# Side-chain substitutions in a nanobody against a PIN-family toxin

A tryptophan sits on one of the helices of this binding site, among aliphatic side chains and a border of charged ones. The target is a putative PIN-family toxin component of a toxin-antitoxin system from Cyanophyceae, possibly just one domain of it, and the binder is a 125-residue nanobody. All structures here were computed, and each change in binding reflects how a structure prediction model scored that variant's interface, with nothing measured.

Target sequence: MKFIIDTNVLVSAILKGREPREVIQFVVDSPNCEWVVSEEILAEYQDVLSRKKFKLTDEVRKEWLDIIDLVTTLVDVRVTIDYY

Starting nanobody: QVQLVESGGGSVQAGGSLRLSCAASGYTGSIKIMGWFRQAPGKEREGVAALDTGDGSTYYADSVKGRFTVSLDNAKNTVYLQMNSLKPEDTALYYCAASDFRFRFVNFPSLYDYWGQGTQVTVSA

Computed backbone of the complex, before any changes:
Amino acid sequence: MKFIIDTNVLVSAILKGREPREVIQFVVDSPNCEWVVSEEILAEYQDVLSRKKFKLTDEVRKEWLDIIDLVTTLVDVRVTIDYY
Amino acid sequence: QVQLVESGGGSVQAGGSLRLSCAASGYTGSIKIMGWFRQAPGKEREGVAALDTGDGSTYYADSVKGRFTVSLDNAKNTVYLQMNSLKPEDTALYYCAASDFRFRFVNFPSLYDYWGQGTQVTVSA
Repeated sequence: MKFIIDTNVLVSAILKGREPREVIQFVVDSPNCEWVVSEEILAEYQDVLSRKKFKLTDEVRKEWLDIIDLVTTLVDVRVTIDYY
Repeated sequence: QVQLVESGGGSVQAGGSLRLSCAASGYTGSIKIMGWFRQAPGKEREGVAALDTGDGSTYYADSVKGRFTVSLDNAKNTVYLQMNSLKPEDTALYYCAASDFRFRFVNFPSLYDYWGQGTQVTVSA
């Protein structure tokens, strides 16, 4: 089962929000779940994580982008997937 | 709400062994990963070992694999790092860390929610 994680869910999980972290935990831990991204979604993640209001250090931002690269699958086509 | 206190650091000759301890207190029931990091002077902090508190899985940096062993005593809420065949390159300040978030990586400090103050390990040639 393929999931897109909304950018606000990602940011909230990085900022230690409990429910958003549980969402990411479920998708990452479940062997039949796949966190998918497109180039556009990756660009949105990068843009939002750079926003001054979240006060992420360069180190924290780079670490999370590296984690996302490790755990996501890049999709190049438009497919029907569950949005989360 | 979780406190981590390291102990067991010290000085040892190359080839020697040390055992570090990290006692966890407070609301420890949510902890899913416990791990060890180290930082040598002038270097970045690096992950050393991690343990999943649920299934006991362990993860190690390549530089310590086969020499270091991480283990958990659930009754004491204490994680250990057994360090054998120590090298001068292992000299660093060693930190215990814990996370409420389960992951299968050793070297991402931003995934850890709680940190100890560190214990010094010095290995002489």

Residues are numbered sequentially along each chain, without an antibody numbering scheme. The tryptophan is target W64, and the starting nanobody met the surface around it through CDR3, reaching both the target helix carrying R21 to D29 and the one carrying E59 to V71. Each step made one substitution in the working design, the best found up to that point.

## Step 1: F105→G

Binder F105, in CDR3, lay against target L70 and V71. With glycine in its place, the variant scored below the starting design. G105 made no lasting contact, and binder F108 also lost hold of L70, so the ring probably both covered this hydrophobic patch and steadied its neighbour.

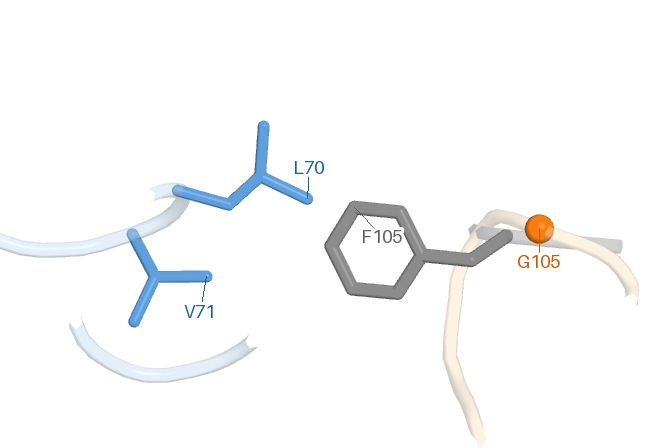
F105→G beside target L70 and V71, with the old side chain in gray, the new one in orange and target residues in blue. Throughout, dashed lines are the polar contacts of just the one model drawn; some don't hold up in repeat predictions, and the text doesn't count them.

## Step 2: F108→G

Binder F108 spread across target E63, D66, I67 and L70, on adjacent turns of one helix. The glycine variant was predicted to bind far worse and could not be placed on the target with confidence. Losing a broad nonpolar surface is the likely cause, though glycine may also have loosened the loop.

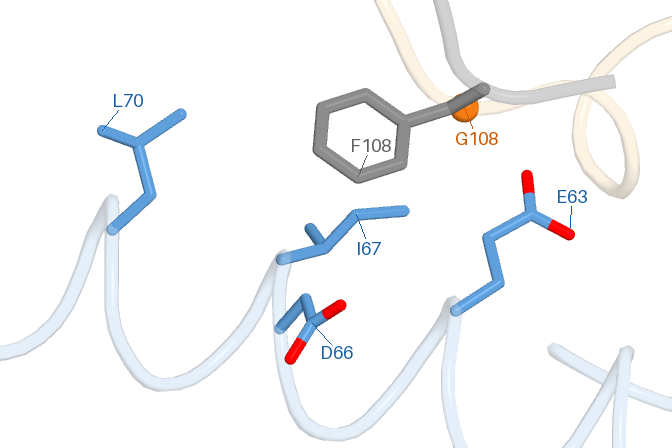
F108→G with target E63, D66, I67 and L70.

## Step 3: F101→T

On the other helix, binder F101 rested against target R21, I24 and Q25. Threonine here was expected to give a weaker binder. No reliable pose emerged, but a short, partly polar side chain would plausibly fail to cover I24 and the carbon stems of its neighbours.

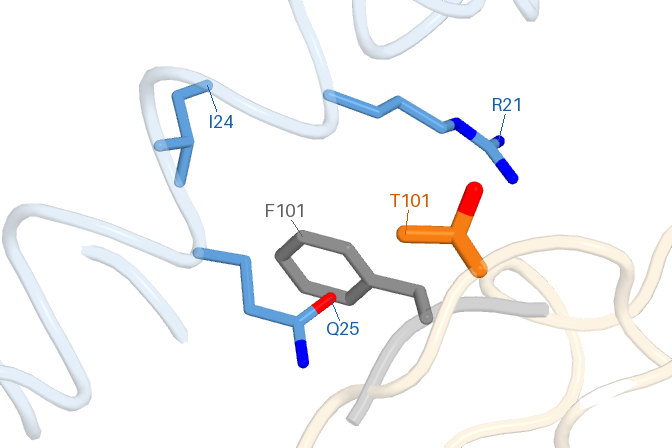
F101→T with target R21, I24 and Q25.

## Step 4: L111→F

Binder L111 touched target W64 and I67. Phenylalanine scored about level with it, and the starting sequence remained the working design.

The ring kept both partners. Elsewhere, binder F101 gained target E22 and binder F103 gained I24 and Q25, while binder F108 lost L70 and binder P109 lost E63. The extra bulk seems to have redistributed contacts without a net benefit.

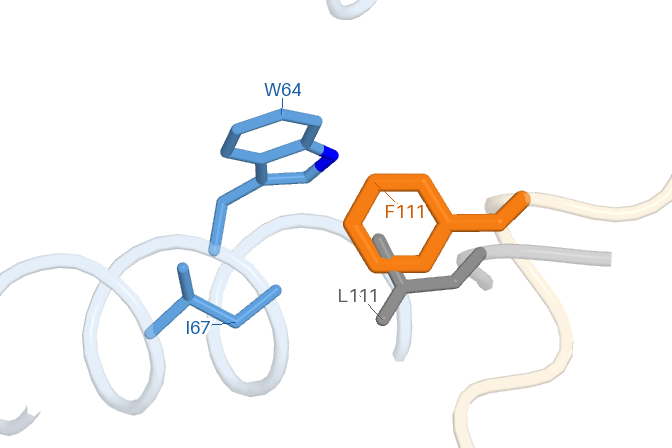
L111→F with target W64 and I67.

## Step 5: F108→L

Leucine kept binder position 108 hydrophobic but removed the ring that had covered target E63, D66, I67 and L70. The result was inferior by the score. Its placement was too uncertain for contacts to be read, although the drop suggested that hydrophobicity alone was not enough here.

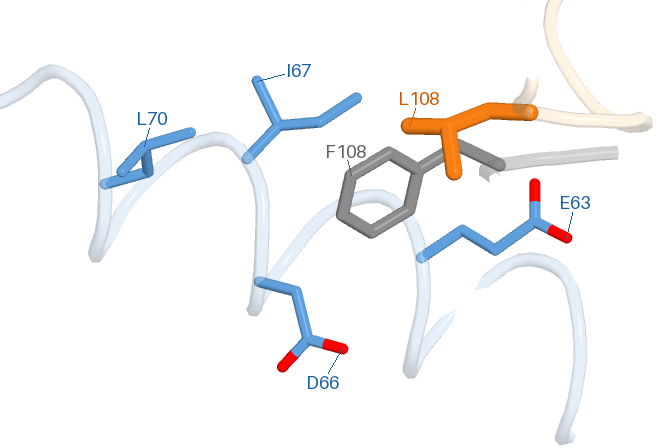
F108→L with target E63, D66, I67 and L70.

## Step 6: F103→M

Binder F103 sat in CDR3 without a consistent target partner. The methionine variant was predicted to bind better and became the working design.

M103 reached target V28. Binder F101 added target A13 and W64, and binder R104 formed a salt bridge with target D29. A flexible, unbranched chain probably fitted where the rigid ring could not, letting the surrounding loop settle closer.

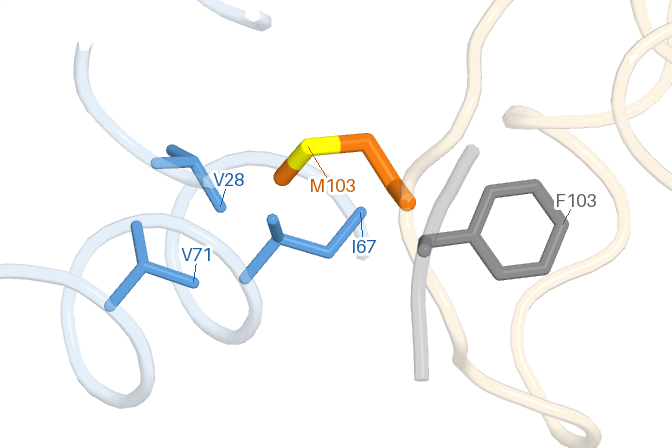
F103→M with target V28, I67 and V71.

## Step 7: D113→L

Binder D113 leaned on target K16 and formed salt bridges with K16 and R21. Leucine, which cannot make them, nevertheless scored above the working design and was carried forward alongside M103.

L113 lay against both basic residues, presumably along their aliphatic stems. Binder D100 took up a salt bridge with R21, which may have made the old charge dispensable, and binder K32 paired with target D29. There were apparent costs too: binder F101 lost A13, binder R102 lost its bonds to Q25 and D29, and framework E44 came near the like charge of target E59.

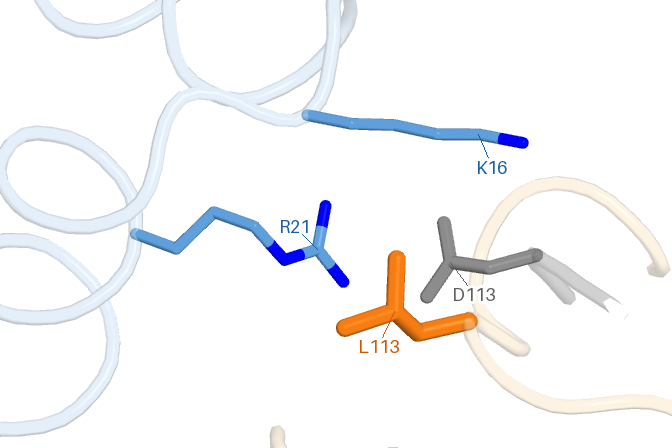
D113→L with target K16 and R21.

## Step 8: F101→T

Threonine was tried at binder position 101 in the new background, where phenylalanine touched target W64 as well as R21, I24 and Q25. This variant fell far below the working design in score and again had no dependable pose. The ring now bridged both helices, a span probably beyond threonine's reach.

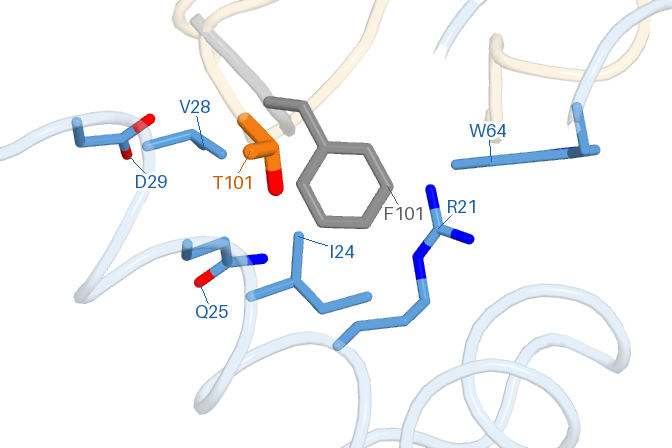
F101→T, with the variant laid onto the earlier design's pose, beside target R21, I24, Q25, V28, D29 and W64.

## Step 9: M103→V

By now, binder M103 was nestled among target V28, I67 and V71. Valine was expected to make a much weaker binder. It held no consistent contact, and binder F105 lost V71. Since phenylalanine had also failed to engage, this spot seems to need length together with flexibility.

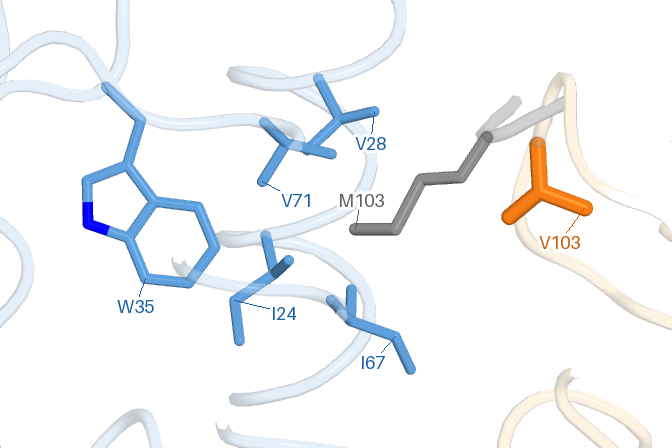
M103→V with target I24, V28, W35, I67 and V71.

## Step 10: P109→I

Binder P109 sat against target E63. Replacing it with isoleucine gave a design that was far inferior by the score. I109 made a backbone hydrogen bond to E63, which hardly explains the drop. A branched hydrophobe may have suited the loop's shape or its acidic surroundings poorly.

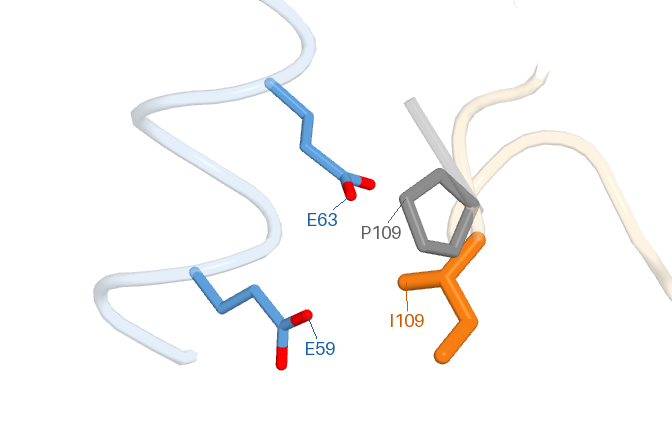
P109→I with target E59 and E63.

## Step 11: P109→Q

The same binder proline, resting on target E63, was next changed to glutamine. Predicted binding was essentially unchanged, and proline stayed.

Q109 made the backbone hydrogen bond to E63 and added a hydrogen bond to target E59. Proline was therefore not indispensable, and a polar side chain probably suited these glutamates better than isoleucine had.

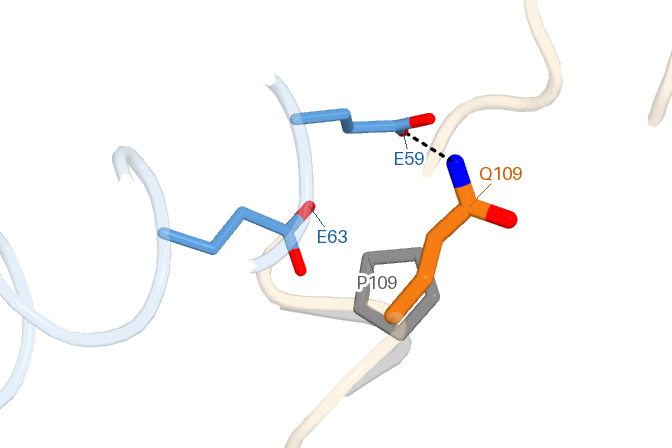
P109→Q with target E59 and E63.

## Step 12: F101→L

Leucine replaced the ring of binder F101, which touched target R21, I24, Q25 and W64. The variant was superior by the score, so L101 joined M103 and L113 in the working design.

L101 kept all four partners. Binder R102 regained its backbone hydrogen bond to Q25, binder D100 moved from Q25 to lie against R21, and binder K32 traded its D29 salt bridge for contact with Q25. Leucine apparently had the reach that threonine lacked, while leaving the loop more room than phenylalanine.

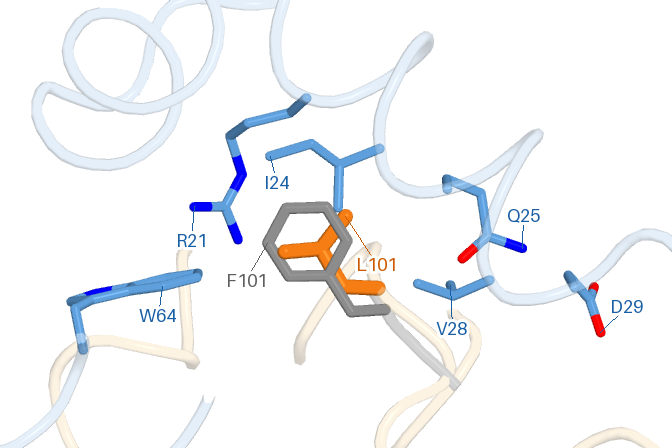
F101→L with target R21, I24, Q25, V28, D29 and W64.

## Step 13: Y27→L

Binder Y27, in CDR1, had no regular contact with the target. Leucine scored about the same and was not kept. It found no partner either, as would be expected for a position outside the interface.

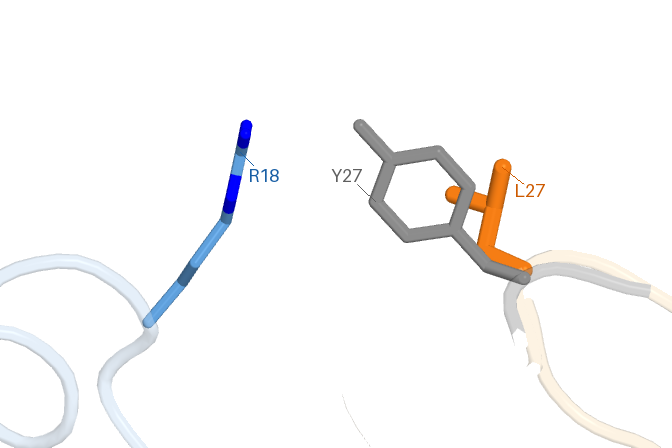
Y27→L with target R18.

## Step 14: Y112→W

Back in CDR3, binder Y112 only grazed target K16. With tryptophan, the nanobody was predicted to bind far worse. W112 had no persistent target contact, while binder L111 gained I67. These changes do not account for the loss, though the larger ring may have disturbed the loop's own fold.

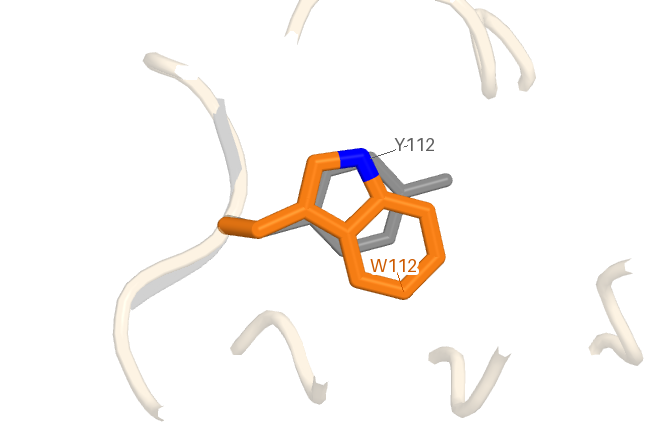
Y112→W, with no target residue close enough to be drawn.

## Step 15: F108→R

Arginine put a positive charge at binder position 108, where the ring covered target E63, D66, I67 and L70. Despite the two nearby acids, it scored far below the working design.

R108 touched only E63 and I67 and formed no salt bridge, while binder F105 picked up I67. The acids seem to have served here as a surface to lie against more than as charges to pair with.

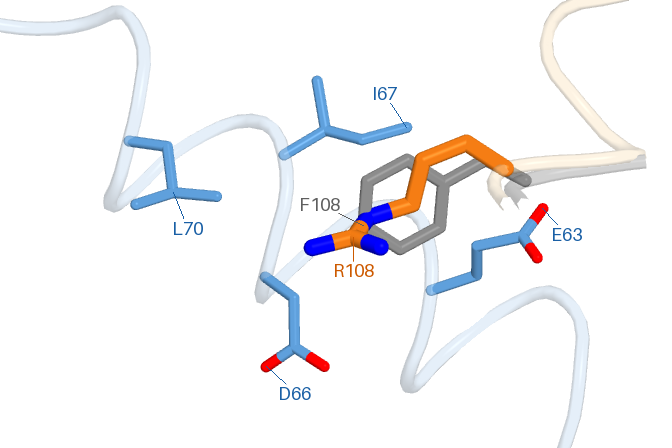
F108→R with target E63, D66, I67 and L70.

## Step 16: S110→D

Binder S110 touched target V60 and hydrogen-bonded to E63 and W64, with a further backbone bond to E63. The aspartate variant was expected to be a weaker binder.

D110 gained a salt bridge with target K16 and closer contact with W64, but lost the side-chain hydrogen bond to E63. Swapping a hydroxyl donor for a negative charge beside that glutamate probably cost more than the salt bridge returned.

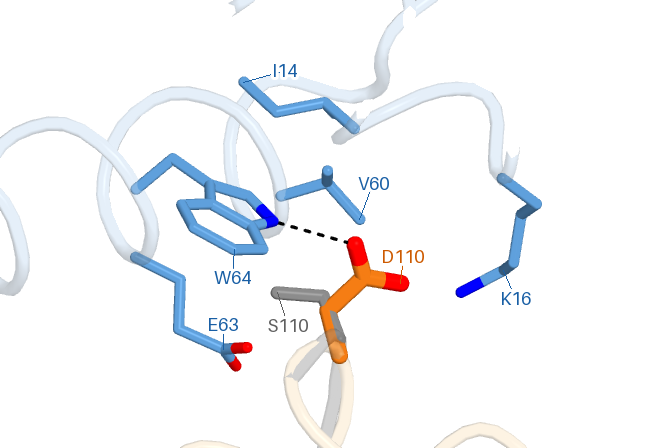
S110→D with target I14, K16, V60, E63 and W64.

## Step 17: F108→L

Leucine was tested at binder position 108 in the current working design, where phenylalanine still spanned target E63, D66, I67 and L70. Predicted binding was much worse.

This time the contacts could be read, and L108 reached only E63 and I67. Binder M103 picked up target V28, but binder K32 lost Q25 and binder R102 no longer lay against D29. As with arginine, D66 and L70 were left uncovered, suggesting that the ring's breadth was what mattered.

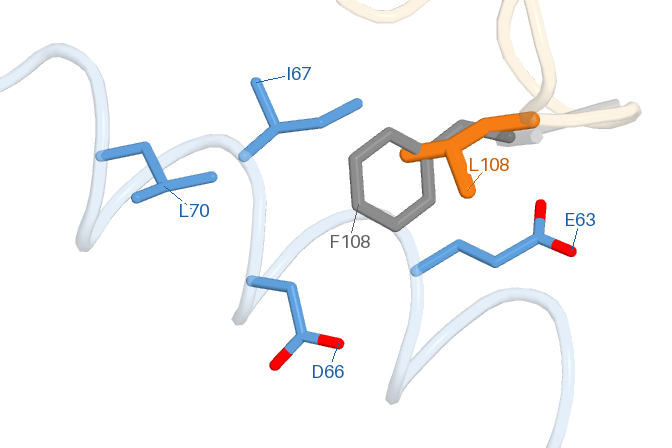
F108→L with target E63, D66, I67 and L70.

## The final design and what the target wants

The best design overall came from step 12 and carried F101→L, F103→M and D113→L. It scored far above the starting nanobody, and its interface was predicted with confidence.

Final nanobody: QVQLVESGGGSVQAGGSLRLSCAASGYTGSIKIMGWFRQAPGKEREGVAALDTGDGSTYYADSVKGRFTVSLDNAKNTVYLQMNSLKPEDTALYYCAASDLRMRFVNFPSLYLYWGQGTQVTVSA

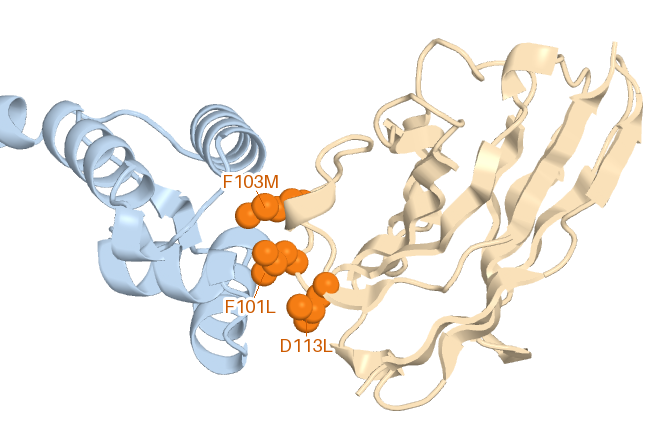
The whole final complex, with the target in pale blue, the binder in pale orange and the side chains that differ from the start as orange spheres.

The predictions favor a CDR3 that lays well-fitted hydrophobic side chains across both target helices. Binder 108 wants a broad ring over target E63, D66, I67 and L70, with F105 beside it covering L70 and V71. Position 101 does best with leucine against target R21, I24, Q25 and W64, and 103 with a long, flexible methionine reaching I67 and V71. At 111, leucine and phenylalanine serve about equally against W64.

Among the polar positions, the predictions favor a small hydroxyl at binder 110 for target E63 and W64, and proline or glutamine at 109. Leucine is preferred to aspartate at 113, beside target K16. In the final model, binder D100 and R102 paired with target R21 and D29, although neither was tested by substitution.

By the same predictions, the things to avoid are short side chains at binder 101, 103 and 105, glycine, leucine or arginine at 108, isoleucine at 109, a negative charge at 110 and tryptophan at 112. For all its charged residues, this site appears to reward shape and nonpolar coverage more than an added salt bridge.